The binder in this exercise covers a mostly helical surface of a gammaproteobacterial IS200/IS605 family transposase, where small residues and exposed backbone lie among aromatic and charged side chains. It is a nanobody that reaches this surface through its CDR1 and CDR3 loops. All structures and outcomes here come from a predictive model, not from measurement, and real binding may differ.

Target sequence: MILWSVKKETDIRRGRHCVFLMHVHLVFVTRYRRQIFDHDATEKLRTYFSNVCADFEAELVEMDGEPDHVHLLINYPPKLAISSLVNSLKGVSGRLLRRDRPDIAVRYYYKGVLWSPGYFASSCGGAPISVIRQYIEQQQTPG

Starting nanobody: EVQLVESGGGVVQPGGSLRLSCVASRIILKFQEMAWYRQTPGNQRDWLATITTSGTTNYADSVKGRFTVSRDNAKNTVYLQMNSLRPEDTALYYCRDDDNGYWGQGTLVTVSS

Modelled complex:
């Protein structure tokens, strides 16, 4: 598990009828676990993900990138369907990275798609590292 | 689970028209590049048309001028208006989220003389 520093400035869990901010830890893995992302690509992804989150009235709290996967910590309003957010995060980031890094897209995208199908998601507190690693390793086999 | 559901296929005479619809669940189409494809038996799926998030459209030469792709974001739906249909347009028609690679189940169009 990647350890996240939770920002205390947005702690409203104790408020009576206050707006609830939900947190989710998402993991997206590249198709076939291809080793794709360099530092520049990761920073571009951070920007794309932040902008998509804002469109959903959500916030990208933290992002950590490896060459073959990303971890996202996102707070979001309770009415938001996470599947809709995830599908937009994956779709938009793949399209914009293809635009901004065509060298990556030509070499690594599978049939025009960056990410493996699906995603890992867990609530605040996270899953054990072994569960997350197993999920990531499973993406190496064509689904 | 994301679902793309095509409808509007059927049997039509040459020269006729059909309008296909693709309704999505668990994905918001206004954020996606969407496309239509078709497949005849024994062949690969052929790209027909794309609509971008800004509304720009692109078409394969074989359908340009006859087919029109459009989107209604309020209904989370993408359309393919098919005019001047020919027997070679007989195929299974699919919508696709080209950004994520999601496919619908397809709707059959038969153009019979």
């Amino acid at each position: 598990m990647i350890l996240w520093s939770v920002k205390k400035e947005t702690d409203i869990r104790r408020g009576r009828h206050c707006v609830f901010l939900m947190h989710v830890h998402l993991v997206f893995v590249t198709r076939y676990r291809r080793q794709i992302f360099d530092h520049d690509a990761t920073e571009k992804l951070r920007t794309y993900f932040s902008n998509v989150c804002a469109d959903f009235e959500a916030e990208l709290v933290e992002m950590d990138g490896e060459p073959d996967h990303v971890h996202l910590l996102i707070n979001y309003p309770p009415k938001l369907a996470i599947s809709s957010l995830v599908n937009s995060l994956k779709g938009v980031s793949g399209r914009l990275l293809r635009r901004d890094r065509p060298d990556i897209a030509v070499r690594y995208y599978y049939k025009g798609v960056l990410w493996s199908p699906g995603y890992f998601a867990s609530s605040c507190g996270g899953a054990p590292i072994s569960v997350i690693r197993q999920y990531i390793e499973q993406q190496q086999t064509p689904g | 689970e994301v679902q793309l559901v095509e409808s509007g296929g059927g049997v039509v005479q040459p020269g006729g028209s059909l309008r296909l619809s693709c309704v999505a669940s668990r994905i918001i189409l206004k954020f996606q590049e969407m496309a239509w494809y078709r497949q005849t038996p024994g062949n690969q799926r052929d790209w027909l048309a794309t609509i971008t998030t800004s509304g720009t459209t692109n078409y394969a030469d074989s359908v340009k001028g006859r087919f029109t792709v459009s989107r209604d974001n309020a209904k989370n739906t993408v359309y393919l208006q098919m005019n001047s249909l020919r027997p070679e347009d007989t195929a299974l028609y699919y919508c696709r989220d080209d950004d994520n690679g999601y496919w619908g189940q397809g709707t059959l169009v038969t153009v019979s003389s």

Residues are numbered sequentially along each chain, not by an antibody scheme. Mutations are always in the binder. Each variant is built on and compared with the baseline, the best design so far.

## Variant 1: R96T

What happens when Arg96, at the base of CDR3, becomes threonine?

Result: R96T is expected to hurt badly. Arg96 only grazes the target's Lys111 and Val113, yet with threonine the model cannot place the binder reliably. Such faint contacts do not explain the loss, though the arginine may support the loop's shape.

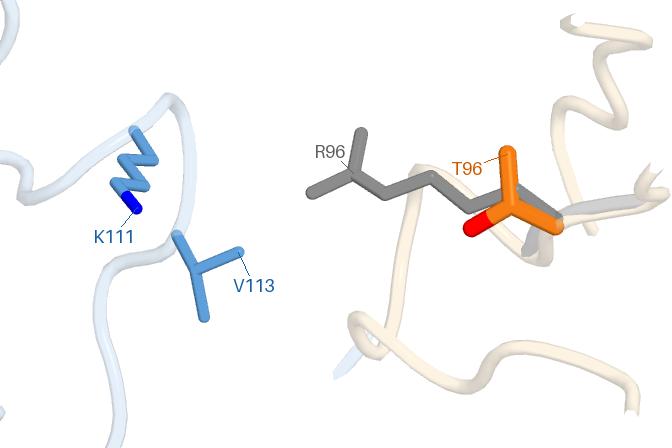
R96T laid onto the baseline pose near target Lys111 and Val113, with the old side chain gray, the new one orange and target residues blue. Each close-up shows one of several predicted models, with close polar atoms joined by dashes; the description keeps to bonds found in a majority of the models.

## Variant 2: E33W

Can tryptophan stand in for Glu33 of CDR1?

Result: The calculation strongly disfavors E33W. Glu33 rests against the target's Arg95, whereas the variant has no dependable binding mode. The large indole probably fits poorly here, and it removes a negative charge from beside the arginine.

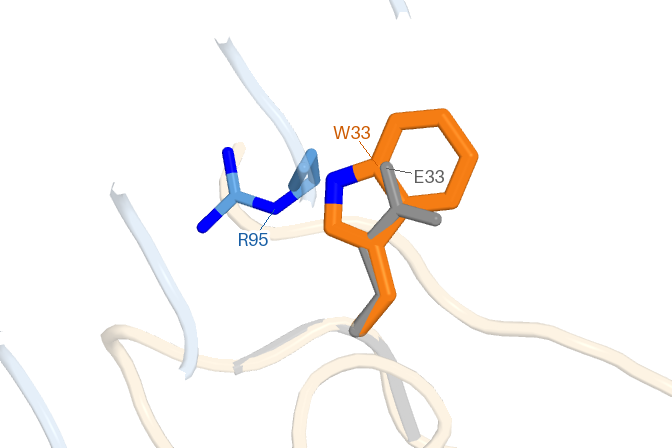
E33W laid onto the baseline pose beside target Arg95.

## Variant 3: I27L

Does exchanging Ile27 in CDR1 for its isomer leucine matter?

Result: I27L is predicted to be beneficial and enters the baseline. Both side chains lie against the target's Asn87, but the neighboring binder residue Arg26 now also nestles against target Ser83. Moving the branch away from the backbone may let this stretch of loop settle closer.

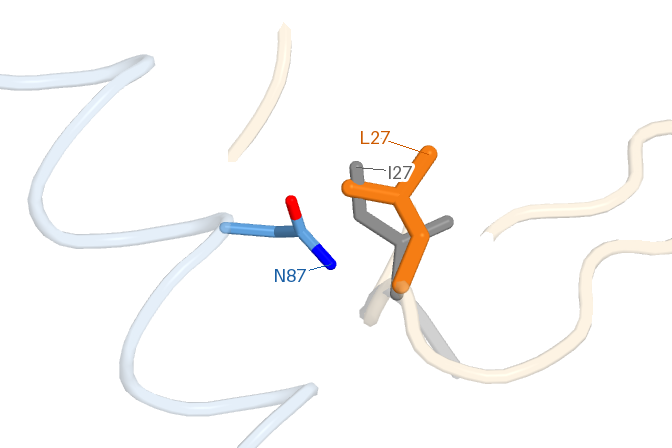
I27L beside target Asn87.

## Variant 4: F31H+Y102F

What follows from histidine at position 31 in CDR1 together with phenylalanine at 102 in CDR3?

Result: F31H+Y102F is computed to be favorable, and both mutations are carried forward. Like Phe31, His31 touches the target's Phe56 and Ser88 and makes a backbone hydrogen bond to Arg95. It gives up contact with Asp55, but its polar ring adds a hydrogen bond to Ser88.

Phe102 stays against target Asn87 without the tyrosine's hydrogen bond, and the binder's Asp99 loses its salt bridge to target Arg98. The new Ser88 bond is a plausible source of the gain, but neither mutation can be credited alone.

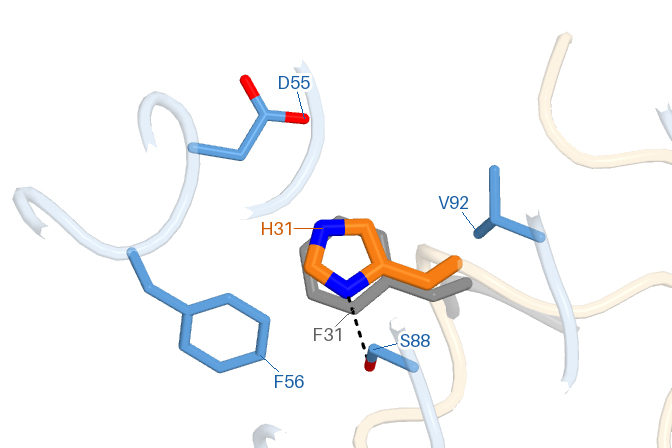
F31H among target Asp55, Phe56, Ser88 and Val92.

## Variant 5: E33K+N100I

How does the design respond to lysine at 33 and isoleucine at 100 in CDR3?

Result: E33K+N100I is predicted to be highly deleterious, and the placement of the binder becomes uncertain. Lysine puts a positive charge where Glu33 meets the target's Arg95. Isoleucine cannot reproduce the hydrogen bonds from Asn100 to the target backbone at Asn87 and Gly91. Either change could be responsible.

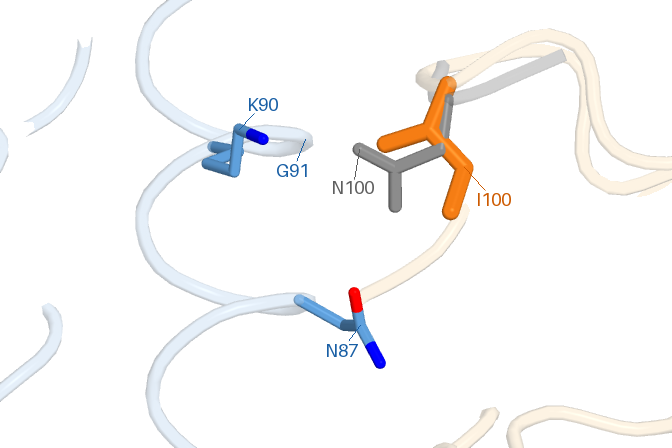
N100I laid onto the baseline pose near target Asn87, Lys90 and Gly91.

## Variant 6: N100Q

What if Asn100 keeps its amide but grows by one methylene?

Result: N100Q is expected to hurt considerably. Gln100 still hydrogen bonds to the backbone of target Asn87, but merely leans on Gly91, and the binder's Phe102 loses contact with Asn87. The longer side chain seems unable to bridge both backbone sites and may displace CDR3.

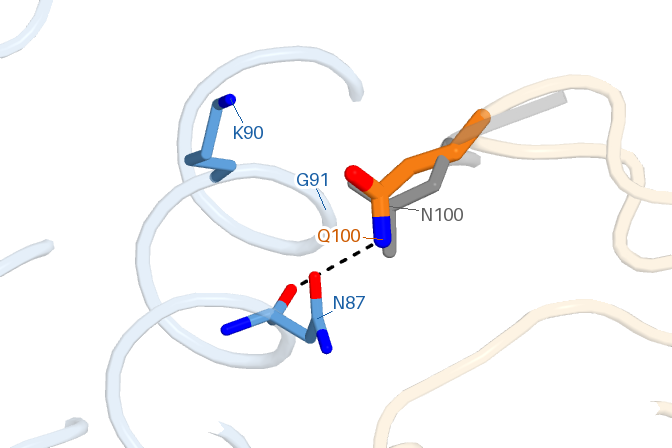
N100Q beside target Asn87, Lys90 and Gly91.

## Variant 7: N100T

How does threonine, a compact polar residue, fare at position 100?

Result: N100T is strongly disfavored by the calculation, which finds no trustworthy arrangement of the complex. A hydroxyl on a short, branched side chain probably cannot span the target backbone at Asn87 and Gly91 as the asparagine amide does.

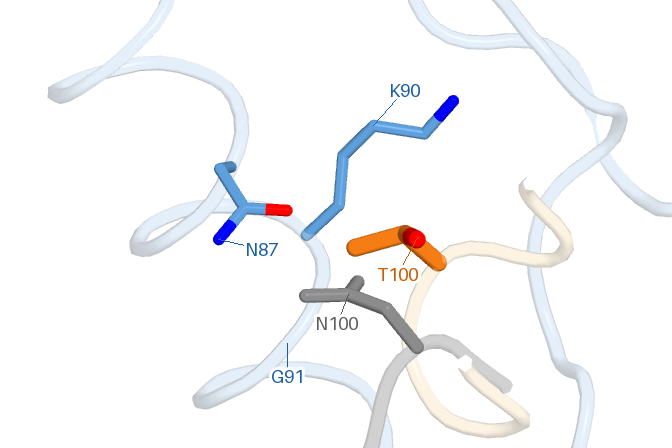
N100T near target Asn87, Lys90 and Gly91.

## Variant 8: H31Y

What does tyrosine do in place of His31?

Result: H31Y is computed to be very unfavorable. Tyr31 touches the target's Asp55 and Phe56 and retains the backbone bond to Arg95, but loses both the packing and the hydrogen bond with Ser88. Its hydroxyl likely sits too far out to replace a histidine ring nitrogen.

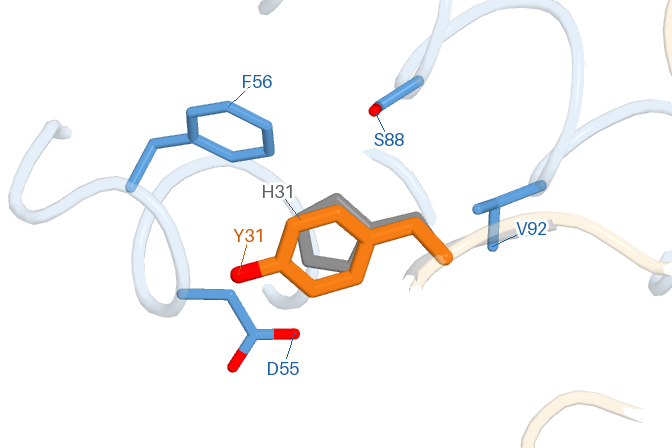
H31Y among target Asp55, Phe56, Ser88 and Val92.

## Variant 9: Q32Y

What is the effect of turning Gln32 in CDR1 into tyrosine?

Result: A strongly deleterious effect is predicted for Q32Y. Gln32 only brushes the target's Asn87, Ser88 and Gly91, but with tyrosine the model settles on no convincing complex. A lightly touching residue may still have little room to grow, and the rigid ring could crowd the helix.

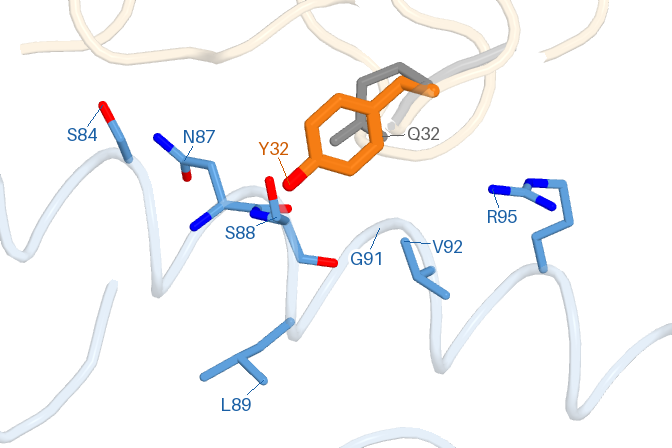
Q32Y laid onto the baseline pose, facing target residues including Asn87, Ser88, Gly91 and Arg95.

## Variant 10: H31V+Q32S

What happens when positions 31 and 32 both shrink, to valine and serine?

Result: H31V+Q32S is expected to hurt severely, and the binder can no longer be positioned with confidence. Valine lacks the ring that meets target Phe56 and cannot hydrogen bond to Ser88, while serine shortens the reach of position 32 toward the helix. Their shares of the loss cannot be separated.

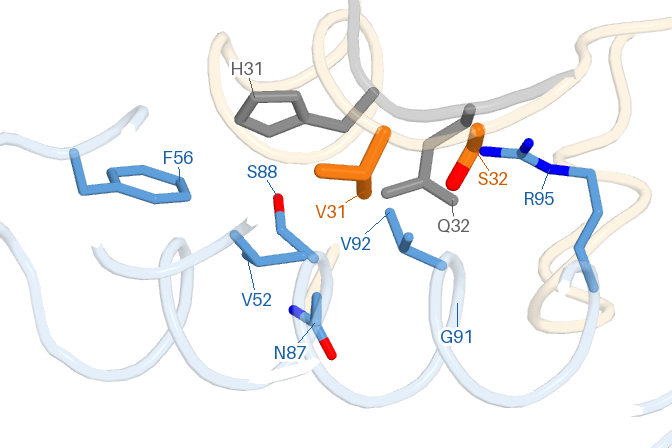
H31V+Q32S laid onto the baseline pose near target residues including Phe56, Ser88, Gly91 and Val92.

## Variant 11: I28W

How does tryptophan compare with Ile28 in CDR1?

Result: I28W is favored by the calculation and joins the baseline. Ile28 touches the target's Phe56 and Ser84, while Trp28 keeps only Phe56, and the binder's His31 gains contact with target Val92. The broad indole may cover the phenylalanine better and help seat the loop.

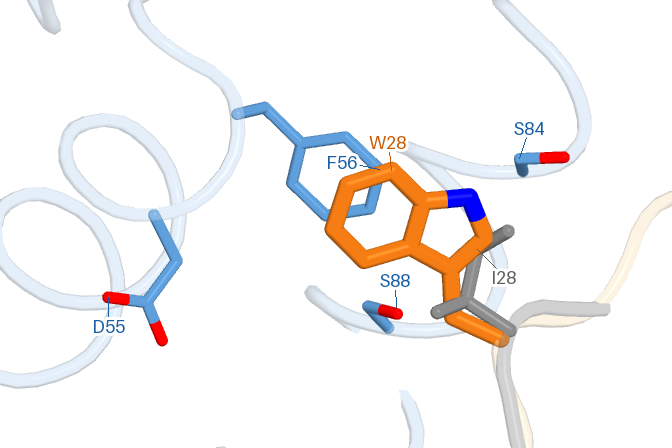
I28W near target Asp55, Phe56, Ser84 and Ser88.

## Variant 12: F102G

What does removing the side chain of Phe102 do?

Result: F102G is computed to be unfavorable. The phenyl ring lies against the target's Asn87, whereas glycine makes no lasting contact. The lost packing probably accounts for this, perhaps along with a more flexible CDR3.

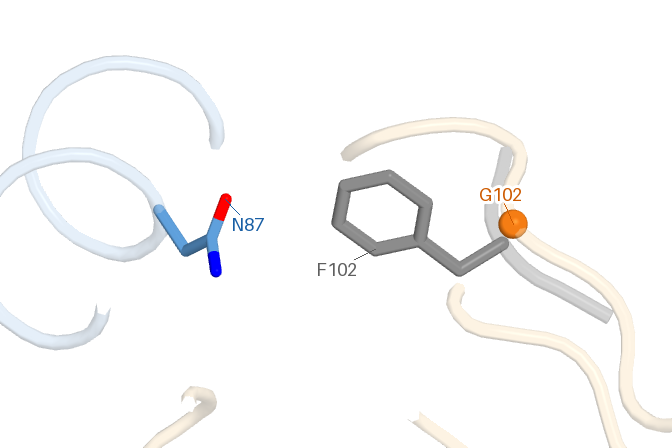
F102G beside target Asn87.

## Variant 13: D99E

What if Asp99 in CDR3 is lengthened to glutamate?

Result: D99E is predicted to be markedly deleterious. Asp99 sits against the target's Gly91 and Arg95 and forms a salt bridge with the latter. Glu99 keeps that packing, adds Gly94 and a hydrogen bond to the Arg95 backbone, and moves its salt bridge to Arg98.

Elsewhere, the binder's Trp28 gains contact with target Asp55, but Arg26 stops packing against Ser83 and Asn100 loses its bond to Gly91. The extra length appears to shift the binder, buying new contacts at the cost of more valuable ones.

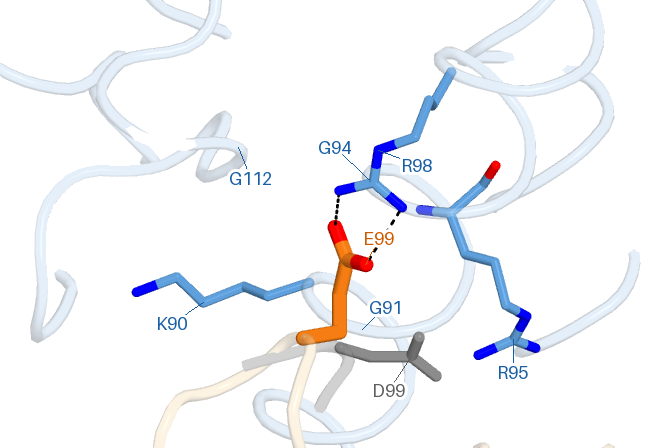
D99E near target residues including Gly91, Gly94, Arg95 and Arg98.

## Variant 14: T53V+N100S

How do valine at 53 in CDR2 and serine at 100 perform together?

Result: The calculation heavily disfavors T53V+N100S. Position 53 just skims the target's Arg95 before and after. Ser100 loses the backbone hydrogen bonds to Asn87 and Gly91 and hardly reaches either, and the binder's Phe102 comes away from Asn87. The other substitutions at 100 make serine the likelier cause, although it is not tested alone.

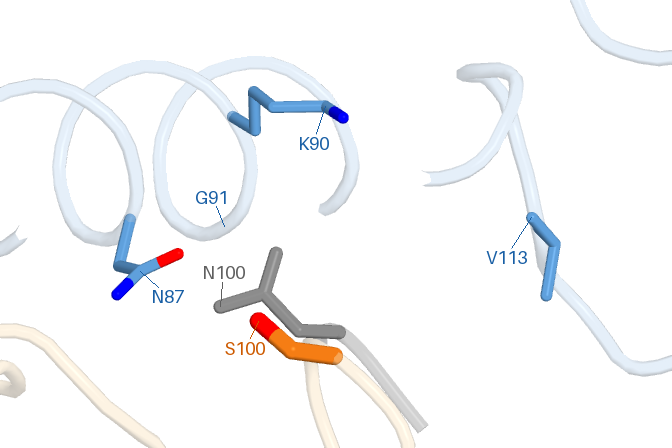
N100S near target Asn87, Lys90, Gly91 and Val113.

## Variant 15: E33D

What comes of shortening Glu33 to aspartate?

Result: E33D is predicted to be neutral, so the baseline keeps Glu33. Aspartate remains against the target's Arg95 and adds a salt bridge to it, while the binder's Arg26 loses its hydrogen bond to target Ser83. The gain and the loss may offset each other.

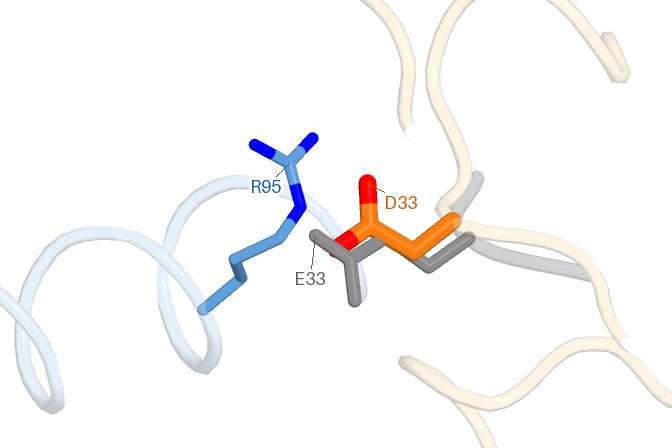
E33D beside target Arg95.

## Variant 16: H31F+N100F

What is the effect of phenylalanine at both 31 and 100?

Result: H31F+N100F is computed to be highly unfavorable and yields no credible docking. In this baseline, His31 hydrogen bonds to the target's Asp55 as well as Ser88. Phenyl rings can supply neither those bonds nor the ones Asn100 makes to the target backbone. The starting design docks with Phe31, so Phe100 is the stronger suspect, though it is not isolated.

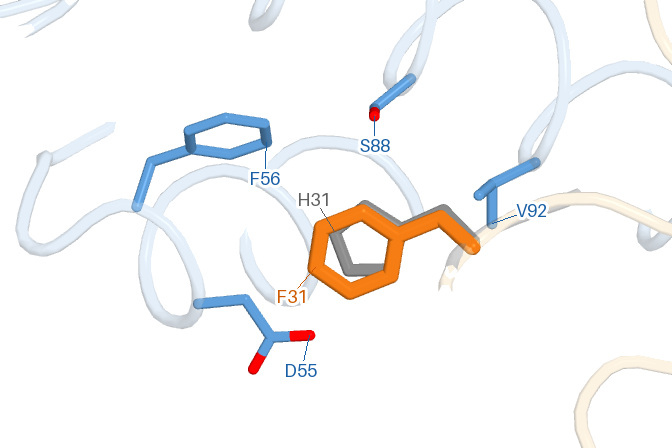
H31F laid onto the baseline pose among target Asp55, Phe56, Ser88 and Val92.

## Variant 17: W28F+T53P

How does phenylalanine at 28 combine with proline at 53?

Result: W28F+T53P is expected to hurt. Phe28 keeps contact with the target's Phe56 and adds Ser84, and Pro53 presses on Arg95, which threonine scarcely reaches. These added contacts do not explain the decline. The smaller ring may cover Phe56 less well, or proline may strain CDR2.

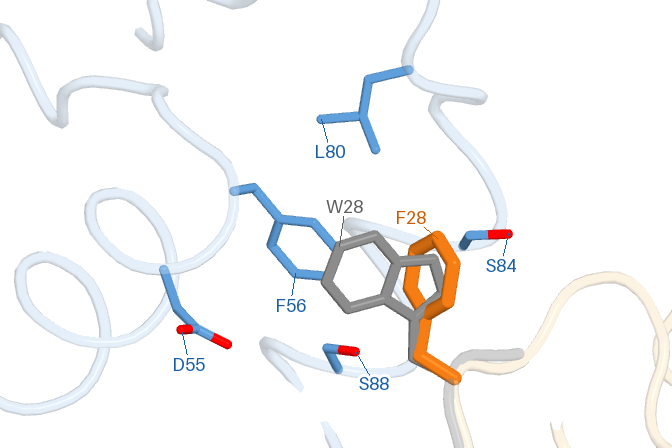
W28F near target Asp55, Phe56, Leu80, Ser84 and Ser88.

## Variant 18: Q32F

What does phenylalanine do in place of Gln32?

Result: Q32F is disfavored by the calculation. Phe32 turns faint contacts with the target's Asn87, Ser88 and Gly91 into firm ones, and the binder's Trp28 reaches target Asp55, but Arg26 no longer packs against Ser83. As with tyrosine, a ring here may crowd the helix and push CDR1 out of position.

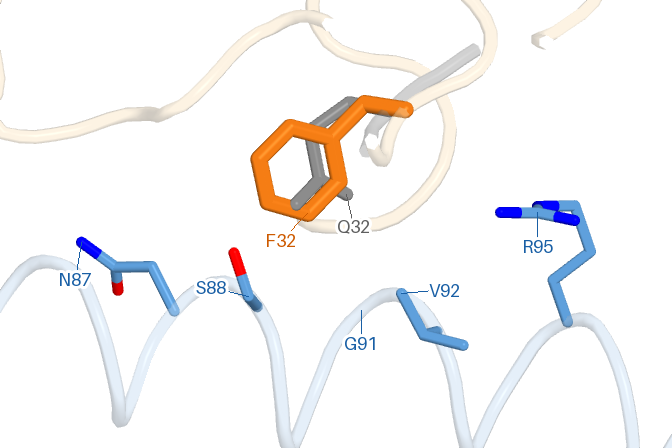
Q32F facing target Asn87, Ser88, Gly91, Val92 and Arg95.

## What this target wants from a binder

The best design is variant 11, which carries I27L+I28W+F31H+Y102F. It is predicted to be far better than the start, and its interface is modelled with confidence.

Final nanobody: EVQLVESGGGVVQPGGSLRLSCVASRLWLKHQEMAWYRQTPGNQRDWLATITTSGTTNYADSVKGRFTVSRDNAKNTVYLQMNSLRPEDTALYYCRDDDNGFWGQGTLVTVSS

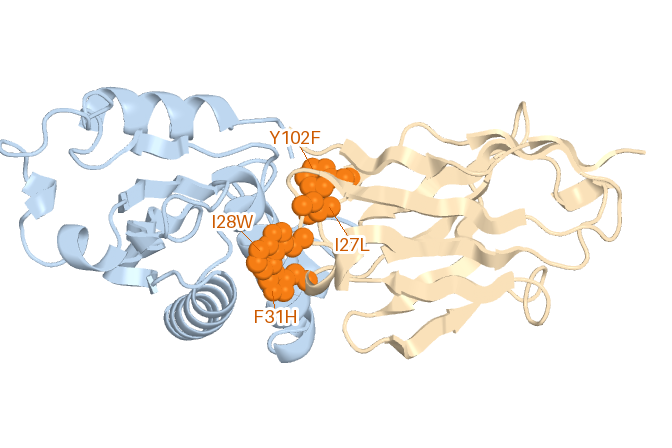
The final complex, with the target pale blue, the binder pale orange and side chains that differ from the start as orange spheres.

In CDR1, the predictions favor tryptophan at 28 against the target's Phe56, and histidine at 31, which touches Phe56 and Val92 while hydrogen bonding to Asp55 and Ser88. Leucine is preferred to isoleucine at 27, against target Asn87. Beside it, the binder's Arg26 hydrogen bonds to Ser83 and, through its backbone, to Asn87. Position 33 suits either acidic residue, facing target Arg95.

In CDR3, the predictions favor polar side chains of exact length: Asp99 for the salt bridge to target Arg95, and Asn100 for the backbone at Asn87 and Gly91. Every variant that replaces either is computed to be far worse. A ring at 102 is preferred for covering Asn87, and the binder's Arg96 is best kept despite its faint contacts.

The calculations argue against tyrosine at 31, aromatic rings at 32, tryptophan at 33 and glycine at 102. They also caution against adding contacts for their own sake, since on this surface a new contact can come at the expense of an existing one.